The target is a NUDIX hydrolase from Bacillales. Its binding site combines an exposed strand edge, a largely hydrophobic patch and a rim bearing several basic side chains.

Target sequence: MNLKTVQDKLEQHTPTIIGEESMKKYSLFLPIIEKENELHLMFEVRSHTMRRQPGEVCFPGGKMDRDDQGPLHTAVREASEELGVRPGAMTDVYSFGQMISPFGMKIEAYVGLLNCEEKELEPNPDEVAEVFTVPLQYFLEHDPTVHYVQMEIKPDPDFPYHLISNGEDYEWQARKYEEYFYQYNGRVIWGLTARVLRSFIHMIR

The starting design is a 79-residue minibinder: NKYRKSFDLMVSYYGEQLAGVDGNFNVILRFKDPDGDNLVIIAAVRTDEDGDKVITHDLYVERDGVLTYVEKRIQIFPN

Predicted starting complex, target first:
Amino acid sequence: MNLKTVQDKLEQHTPTIIGEESMKKYSLFLPIIEKENELHLMFEVRSHTMRRQPGEVCFPGGKMDRDDQGPLHTAVREASEELGVRPGAMTDVYSFGQMISPFGMKIEAYVGLLNCEEKELEPNPDEVAEVFTVPLQYFLEHDPTVHYVQMEIKPDPDFPYHLISNGEDYEWQARKYEEYFYQYNGRVIWGLTARVLRSFIHMIR
Amino acid sequence: NKYRKSFDLMVSYYGEQLAGVDGNFNVILRFKDPDGDNLVIIAAVRTDEDGDKVITHDLYVERDGVLTYVEKRIQIFPN
């Protein structure tokens, strides 16, 4: 391997997020729905019979399937399945952004118009207990409260401490992680859902 | 116990994310409940013989640097 070969490869290289290939890929769809000339965002309440996060508020979305053509297709497919609407009901769809979770999830967020009335939805009761909407203006006028979780990850029991300075006395850094909480009509929106939401609201202000 | 709702919420939310991470490890989560009490969850993430991800959550209340055990919760994520 010579310097010219290395430099030629670097010149053709497009920078990436290092490690993204090993991340679990998810997509979210943030549905905008127009009600009486006012914009709303639509949310799901996860089925109370689900094993994971039962009854939690989330946007439509899910894990990339092997048959998906990309993260946009994942977003539309999951929203269609969960809300019981045809894919064509979701229009003017924009890629909003990408979120890297602390635990190796890459989440692609899309925002689009949901061209149906709320009463026309047929939510899948196995996945969705109910849907509700919040006026977009509410989020523009009300900031979330902020709470903190301190996280410290310890390595595997067989971690090769003999190869690092300080061995088992190595001081792993704790991470302070912000959790945002929105409240509306007795509902709580928090976690990854609130993180994406907050970012979107900040972008449109 | 009065921490049950906070514990359920944290277990549900962080357990799903932790189950997506390969390997065996522990996570220490420190947070406050609505009444301002300092809570600590020690989550031990393991893969069992059947390949299932098993996460054991131990909840403690921290007061003056001393942890008092409250409750255990076990999650199993099938392979």

The binder's first helix lies across target Phe103, Val149, Met151 and Trp190, while its first strand pairs with the backbone of target Gln150, Glu152 and Lys154. All structures and binding outcomes here are computed, and none has been measured. Each variant is made from the baseline, the best design so far, and compared with it.

## Variant 1: G20E

Binder Gly20, in the first helix, only grazes target Lys24. Glutamate here is predicted to strengthen binding, and G20E enters the baseline. The new side chain rests against target Lys24, hydrogen-bonds to Tyr26 and forms a salt bridge with Arg52. It probably helps by reaching a polar rim that glycine leaves unengaged.

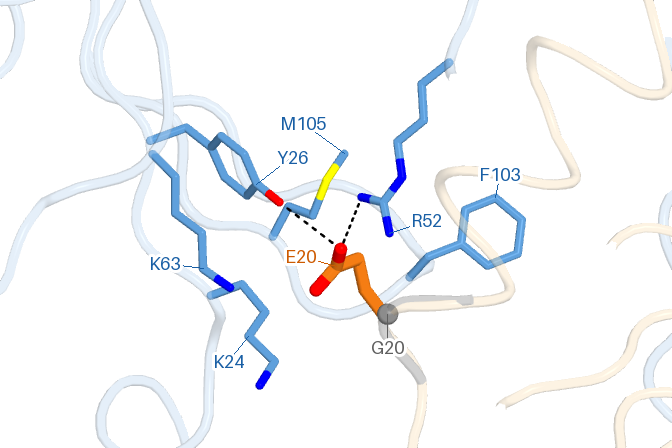
G20E, with the old residue in gray, the new one in orange and target residues, including Lys24, Tyr26 and Arg52, in blue. These views use one predicted model apiece and draw its polar contacts as dashes; a bond that most other predictions lack is treated as absent in the text.

## Variant 2: F77S

Phe77, on the binder's fourth strand, leans on target Arg52. Predicted affinity holds steady with serine, and the baseline keeps phenylalanine. Ser77 has no lasting target contact, and binder Glu20 loses its hydrogen bond to target Tyr26, so neither interaction appears essential.

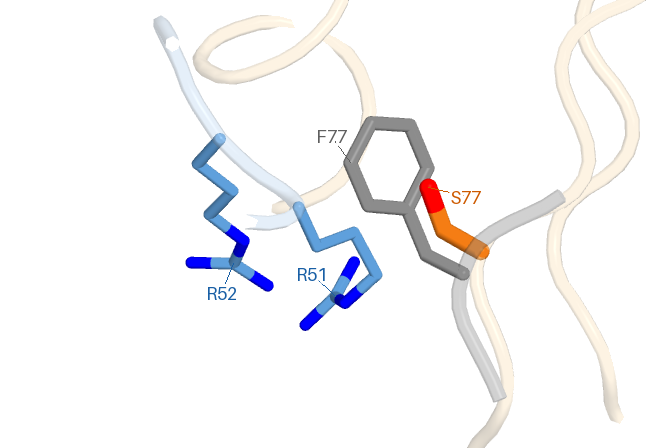
F77S beside target Arg51 and Arg52.

## Variant 3: L9M + E16A

In the binder's helix, Leu9 touches target Trp190, while Glu16 lies against target Arg52 and Gln53 and pairs with the arginine's charge. Together the substitutions are expected to enhance affinity, and both are carried forward.

Met9 reaches target Phe181 as well as Trp190. Ala16 gives up the salt bridge but keeps both neighbours and hydrogen-bonds to Arg52 through its backbone. Binder Ser12 also gains a hydrogen bond to target Glu56, and binder Glu20 a salt bridge to target Lys24. Flexible methionine may fit the aromatic pair better, or alanine may favor the helix, but their contributions cannot be separated.

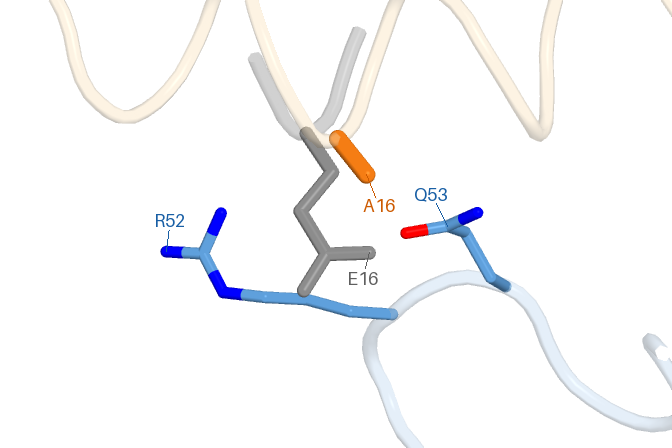
E16A with target Arg52 and Gln53.

## Variant 4: F25L

On the binder's first strand, Phe25 makes only glancing contact with target Ile153, Lys154 and Asp156. Predicted affinity rises with leucine, which joins the baseline. Leu25 settles against target Phe103 and Ile153, suggesting that a smaller, branched side chain fits where the ring does not. Nearby, binder Gln17 meets target Met105, and binder Glu20 trades its salt bridge with target Lys24 for one with Lys63.

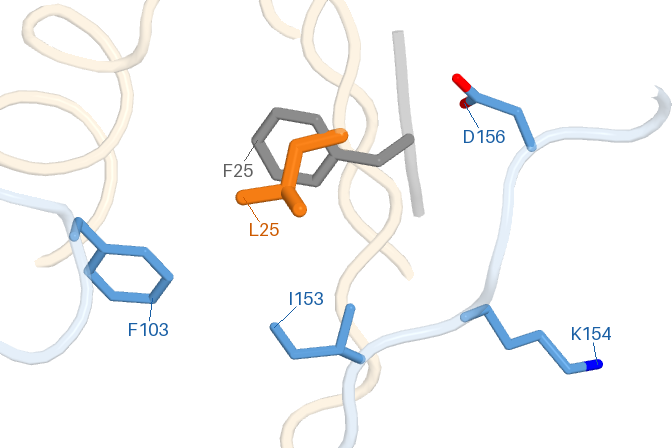
F25L among target Phe103, Ile153, Lys154 and Asp156.

## Variant 5: E20Q + I28V

Binder Glu20 now contacts target Lys24, Tyr26 and Met105 and forms salt bridges with Arg52 and Lys63. Binder Ile28, in the first strand, shares a backbone hydrogen bond with target Glu152 and lies against it and Lys154. The pair leaves predicted binding about level and is not adopted.

Gln20 loses both salt bridges but still hydrogen-bonds to Lys24 and Tyr26. Val28 preserves the strand pairing and the Lys154 contact. Unless the substitutions offset each other, position 20 does not need a charge.

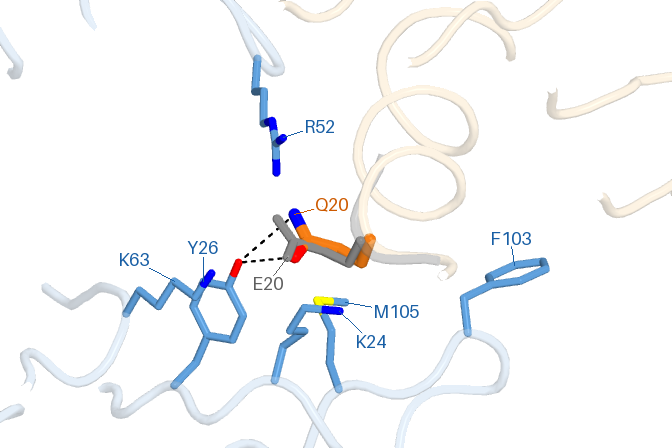
E20Q with target residues including Tyr26, Arg52 and Lys63.

## Variant 6: T68E

Thr68, on the binder's fourth strand, has no consistent contact with the target. Glutamate is expected to make little difference to affinity, so the baseline stands. Glu68 finds no partner either, which probably explains the result, although binder Ile28 slips out of contact with target Lys154.

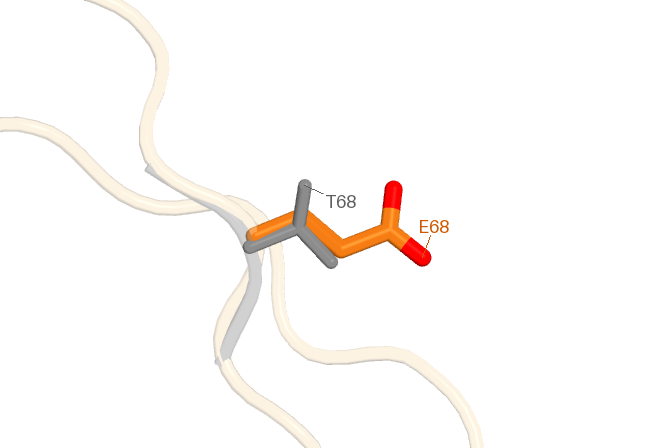
T68E, with no target residue near enough to draw.

## Variant 7: E20D

This substitution shortens binder Glu20, which bridges target Arg52 and Lys63 and touches Lys24, Tyr26 and Met105. Computed affinity is essentially unchanged, and glutamate stays. Asp20 keeps the Tyr26 hydrogen bond and Arg52 salt bridge but no longer reaches Lys63 or Met105. The extra length seems dispensable.

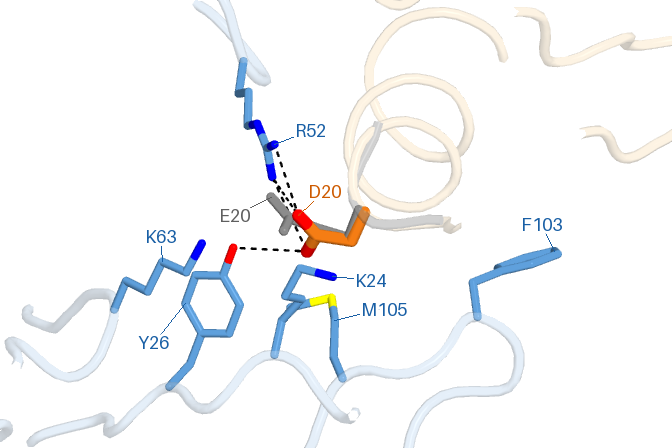
E20D with target residues including Lys24, Tyr26 and Arg52.

## Variant 8: M9G + Y14H

Binder Met9 lies on target Phe181 and Trp190. Further along the helix, Tyr14 nestles among target Phe103, Val149 and Met151 and hydrogen-bonds to Glu179. The combination is predicted to weaken binding sharply and is set aside.

Gly9 scarcely reaches Trp190, and His14 contacts target Tyr177 in place of all the tyrosine's partners. Lost hydrophobic packing is a likely cause, and glycine may also loosen the helix, but this variant cannot apportion the damage.

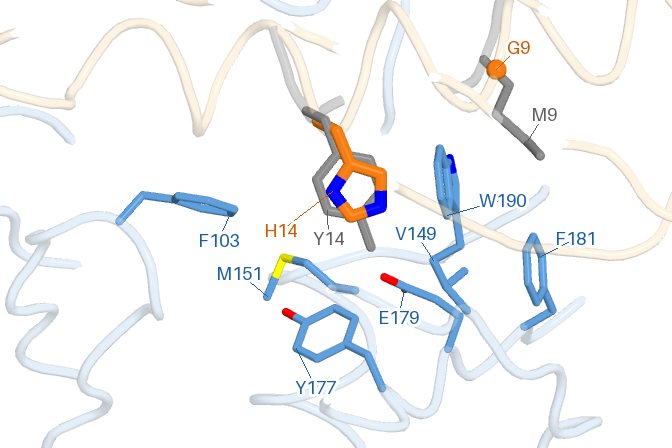
M9G + Y14H with target residues including Phe103, Tyr177, Glu179 and Trp190.

## Variant 9: Y14I + V27F

Binder Tyr14, seated in the hydrophobic patch, and Val27, on the first strand, both touch target Phe103. Predicted affinity falls steeply, and neither substitution is kept. Ile14 only brushes Phe103, while Phe27 stays against it. Binder Met10 also loses target Val149, and binder Tyr13 its hydrogen bond to the backbone of target Leu192. Isoleucine probably cannot fill the tyrosine's space, though the bulkier Phe27 may contribute.

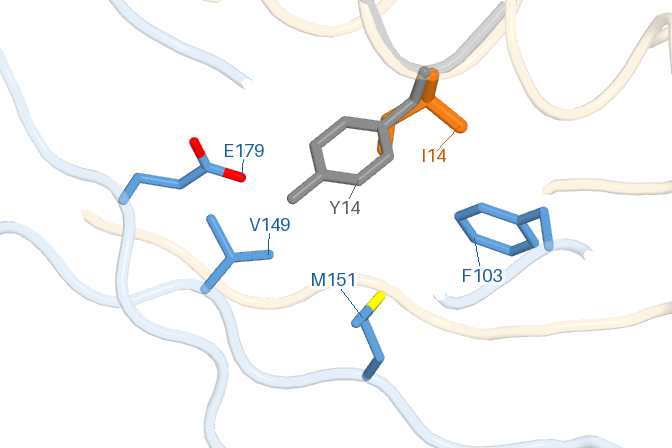
Y14I with target Phe103, Val149, Met151 and Glu179.

## Variant 10: V21S + R30G

Binder Val21, in the loop after the helix, rests on target Phe103. Binder Arg30, in the first strand, lies against target Gln150 and pairs with its backbone. These substitutions are expected to reduce affinity and are dropped.

Ser21 retains little contact with Phe103, and Gly30 keeps only the backbone bond. A new salt bridge from binder Arg46 to target Asp156 does not make up the difference. The cost could come from uncovering Phe103, from a more flexible strand, or from both.

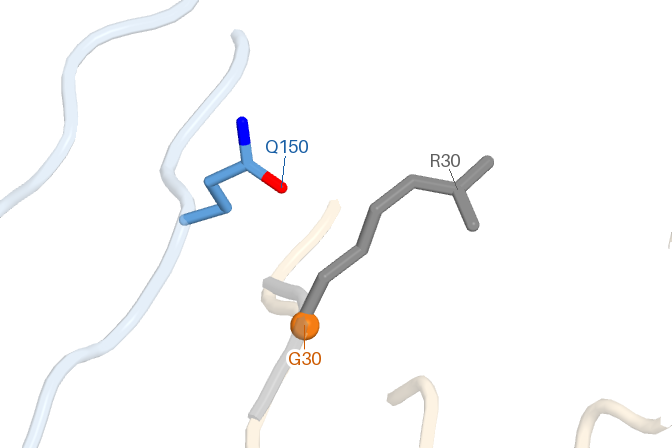
R30G next to target Gln150.

## Variant 11: L29S

From the binder's first strand, Leu29 presses against target Val149 and Met151. Serine is predicted to diminish binding, so leucine remains. Ser29 merely skims those residues, and binder Ile28 and Arg30 lose their packing against target Lys154 and Gln150, respectively. A small polar side chain seems a poor match for this nonpolar face of the target strand.

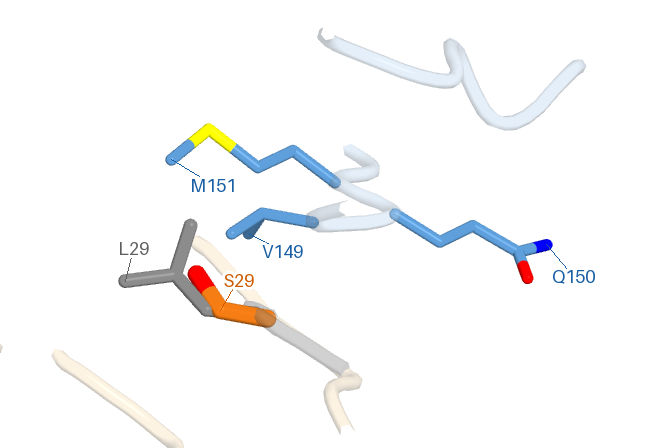
L29S opposite target Val149, Gln150 and Met151.

## Variant 12: E20N

A shorter, neutral amide replaces binder Glu20, the partner of target Tyr26, Arg52 and Lys63. Modelled binding stays much the same, as does the choice of baseline. Asn20 hydrogen-bonds to target Tyr26 and Arg52 and touches Lys24 and Met105. With glutamine and aspartate also tolerated, the advantage over glycine probably comes from having a polar side chain against the rim, charged or not.

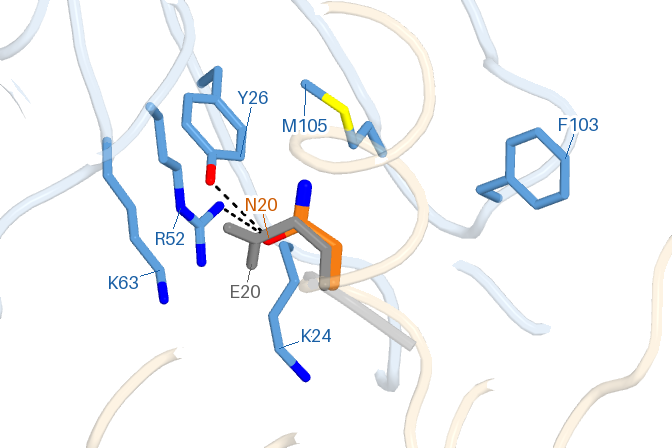
E20N with target residues including Tyr26, Arg52 and Met105.

## Variant 13: D22A

Asp22, in the loop after the binder's helix, forms a salt bridge with target Lys24. No appreciable change in affinity is predicted for alanine, and it is not retained. Ala22 has no stable target contact, and binder Glu20 loses its backbone hydrogen bond to Lys24. The salt bridge may be worth little because water competes for both charges.

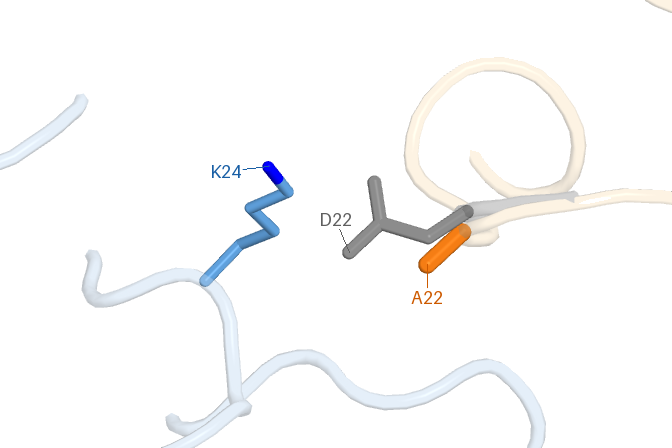
D22A near target Lys24.

## Variant 14: D22E

Here binder Asp22, paired with target Lys24, is lengthened by one carbon. Predicted affinity is again about even, and aspartate stays. Glu22 preserves the salt bridge, while binder Glu20 loses its backbone bond to Lys24. Keeping and removing the charge give similar results, which suggests a permissive position.

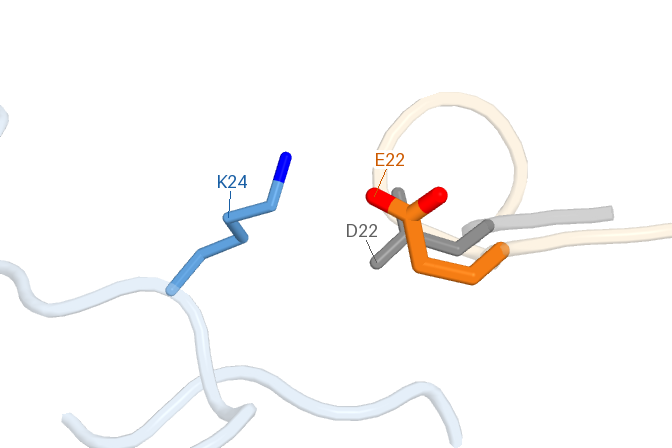
D22E near target Lys24.

## Variant 15: Y14S

Binder Tyr14 spans target Phe103, Val149 and Met151 and hydrogen-bonds to Glu179. Serine alone is predicted to weaken binding greatly, and the baseline keeps tyrosine.

Ser14 makes no persistent target contact. Binder Tyr13 takes up a hydrogen bond to Glu179 but loses its hold on target Leu192. Tyr14 thus appears to anchor the helix, and its removal could account for much of the loss in variants 8 and 9. The roles of its ring and hydroxyl remain unseparated.

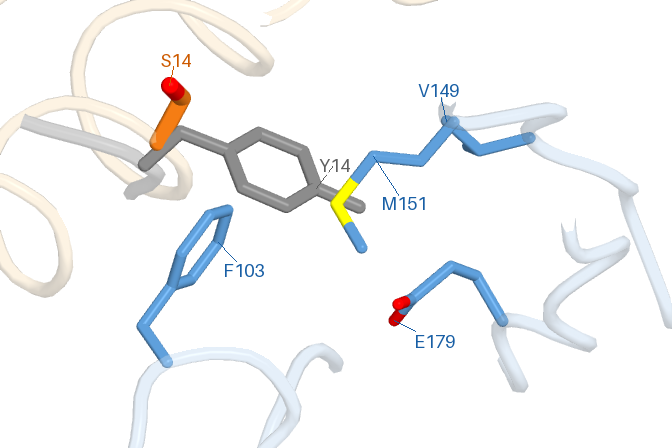
Y14S with target Phe103, Val149, Met151 and Glu179.

## The best design

Variant 4, carrying L9M + E16A + G20E + F25L, is the best overall. It is predicted to bind far more strongly than the start, with a confidently modelled interface.

Its sequence: NKYRKSFDMMVSYYGAQLAEVDGNLNVILRFKDPDGDNLVIIAAVRTDEDGDKVITHDLYVERDGVLTYVEKRIQIFPN

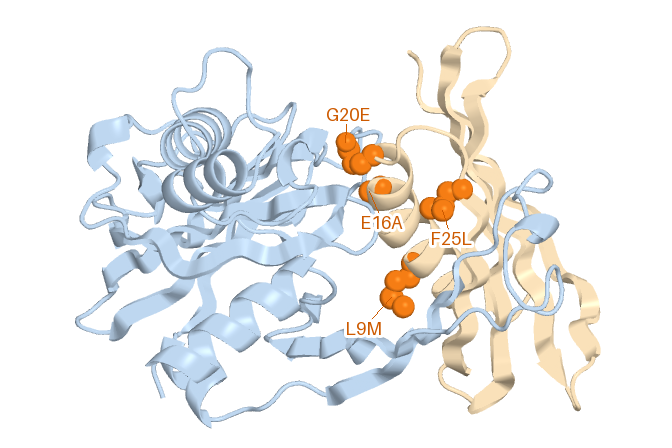
The final complex, with the target in pale blue, the binder in pale orange and side chains that differ from the start as orange spheres.

## What this target wants

The predictions favor a binder that covers the hydrophobic patch while pairing with the target's strand edge through binder residues 26, 28 and 30. The clearest side-chain needs are tyrosine at binder position 14, facing target Phe103, Val149, Met151 and Glu179, and a hydrophobic residue such as leucine at 29. Leucine suits position 25 better than phenylalanine, and Met9 with Ala16 is favored as a pair. Binder Tyr13 also sits against target Trp190 and Leu192, though no variant tests it.

At the rim, the predictions favor a polar side chain over glycine at binder position 20, with acids and amides faring alike. Positions 22, 68 and 77 tolerate the substitutions tried, and extra salt bridges seem to offer little. The changes to avoid are replacing Tyr14 with a smaller residue, making position 29 small and polar, and trimming Val21 and Arg30 together.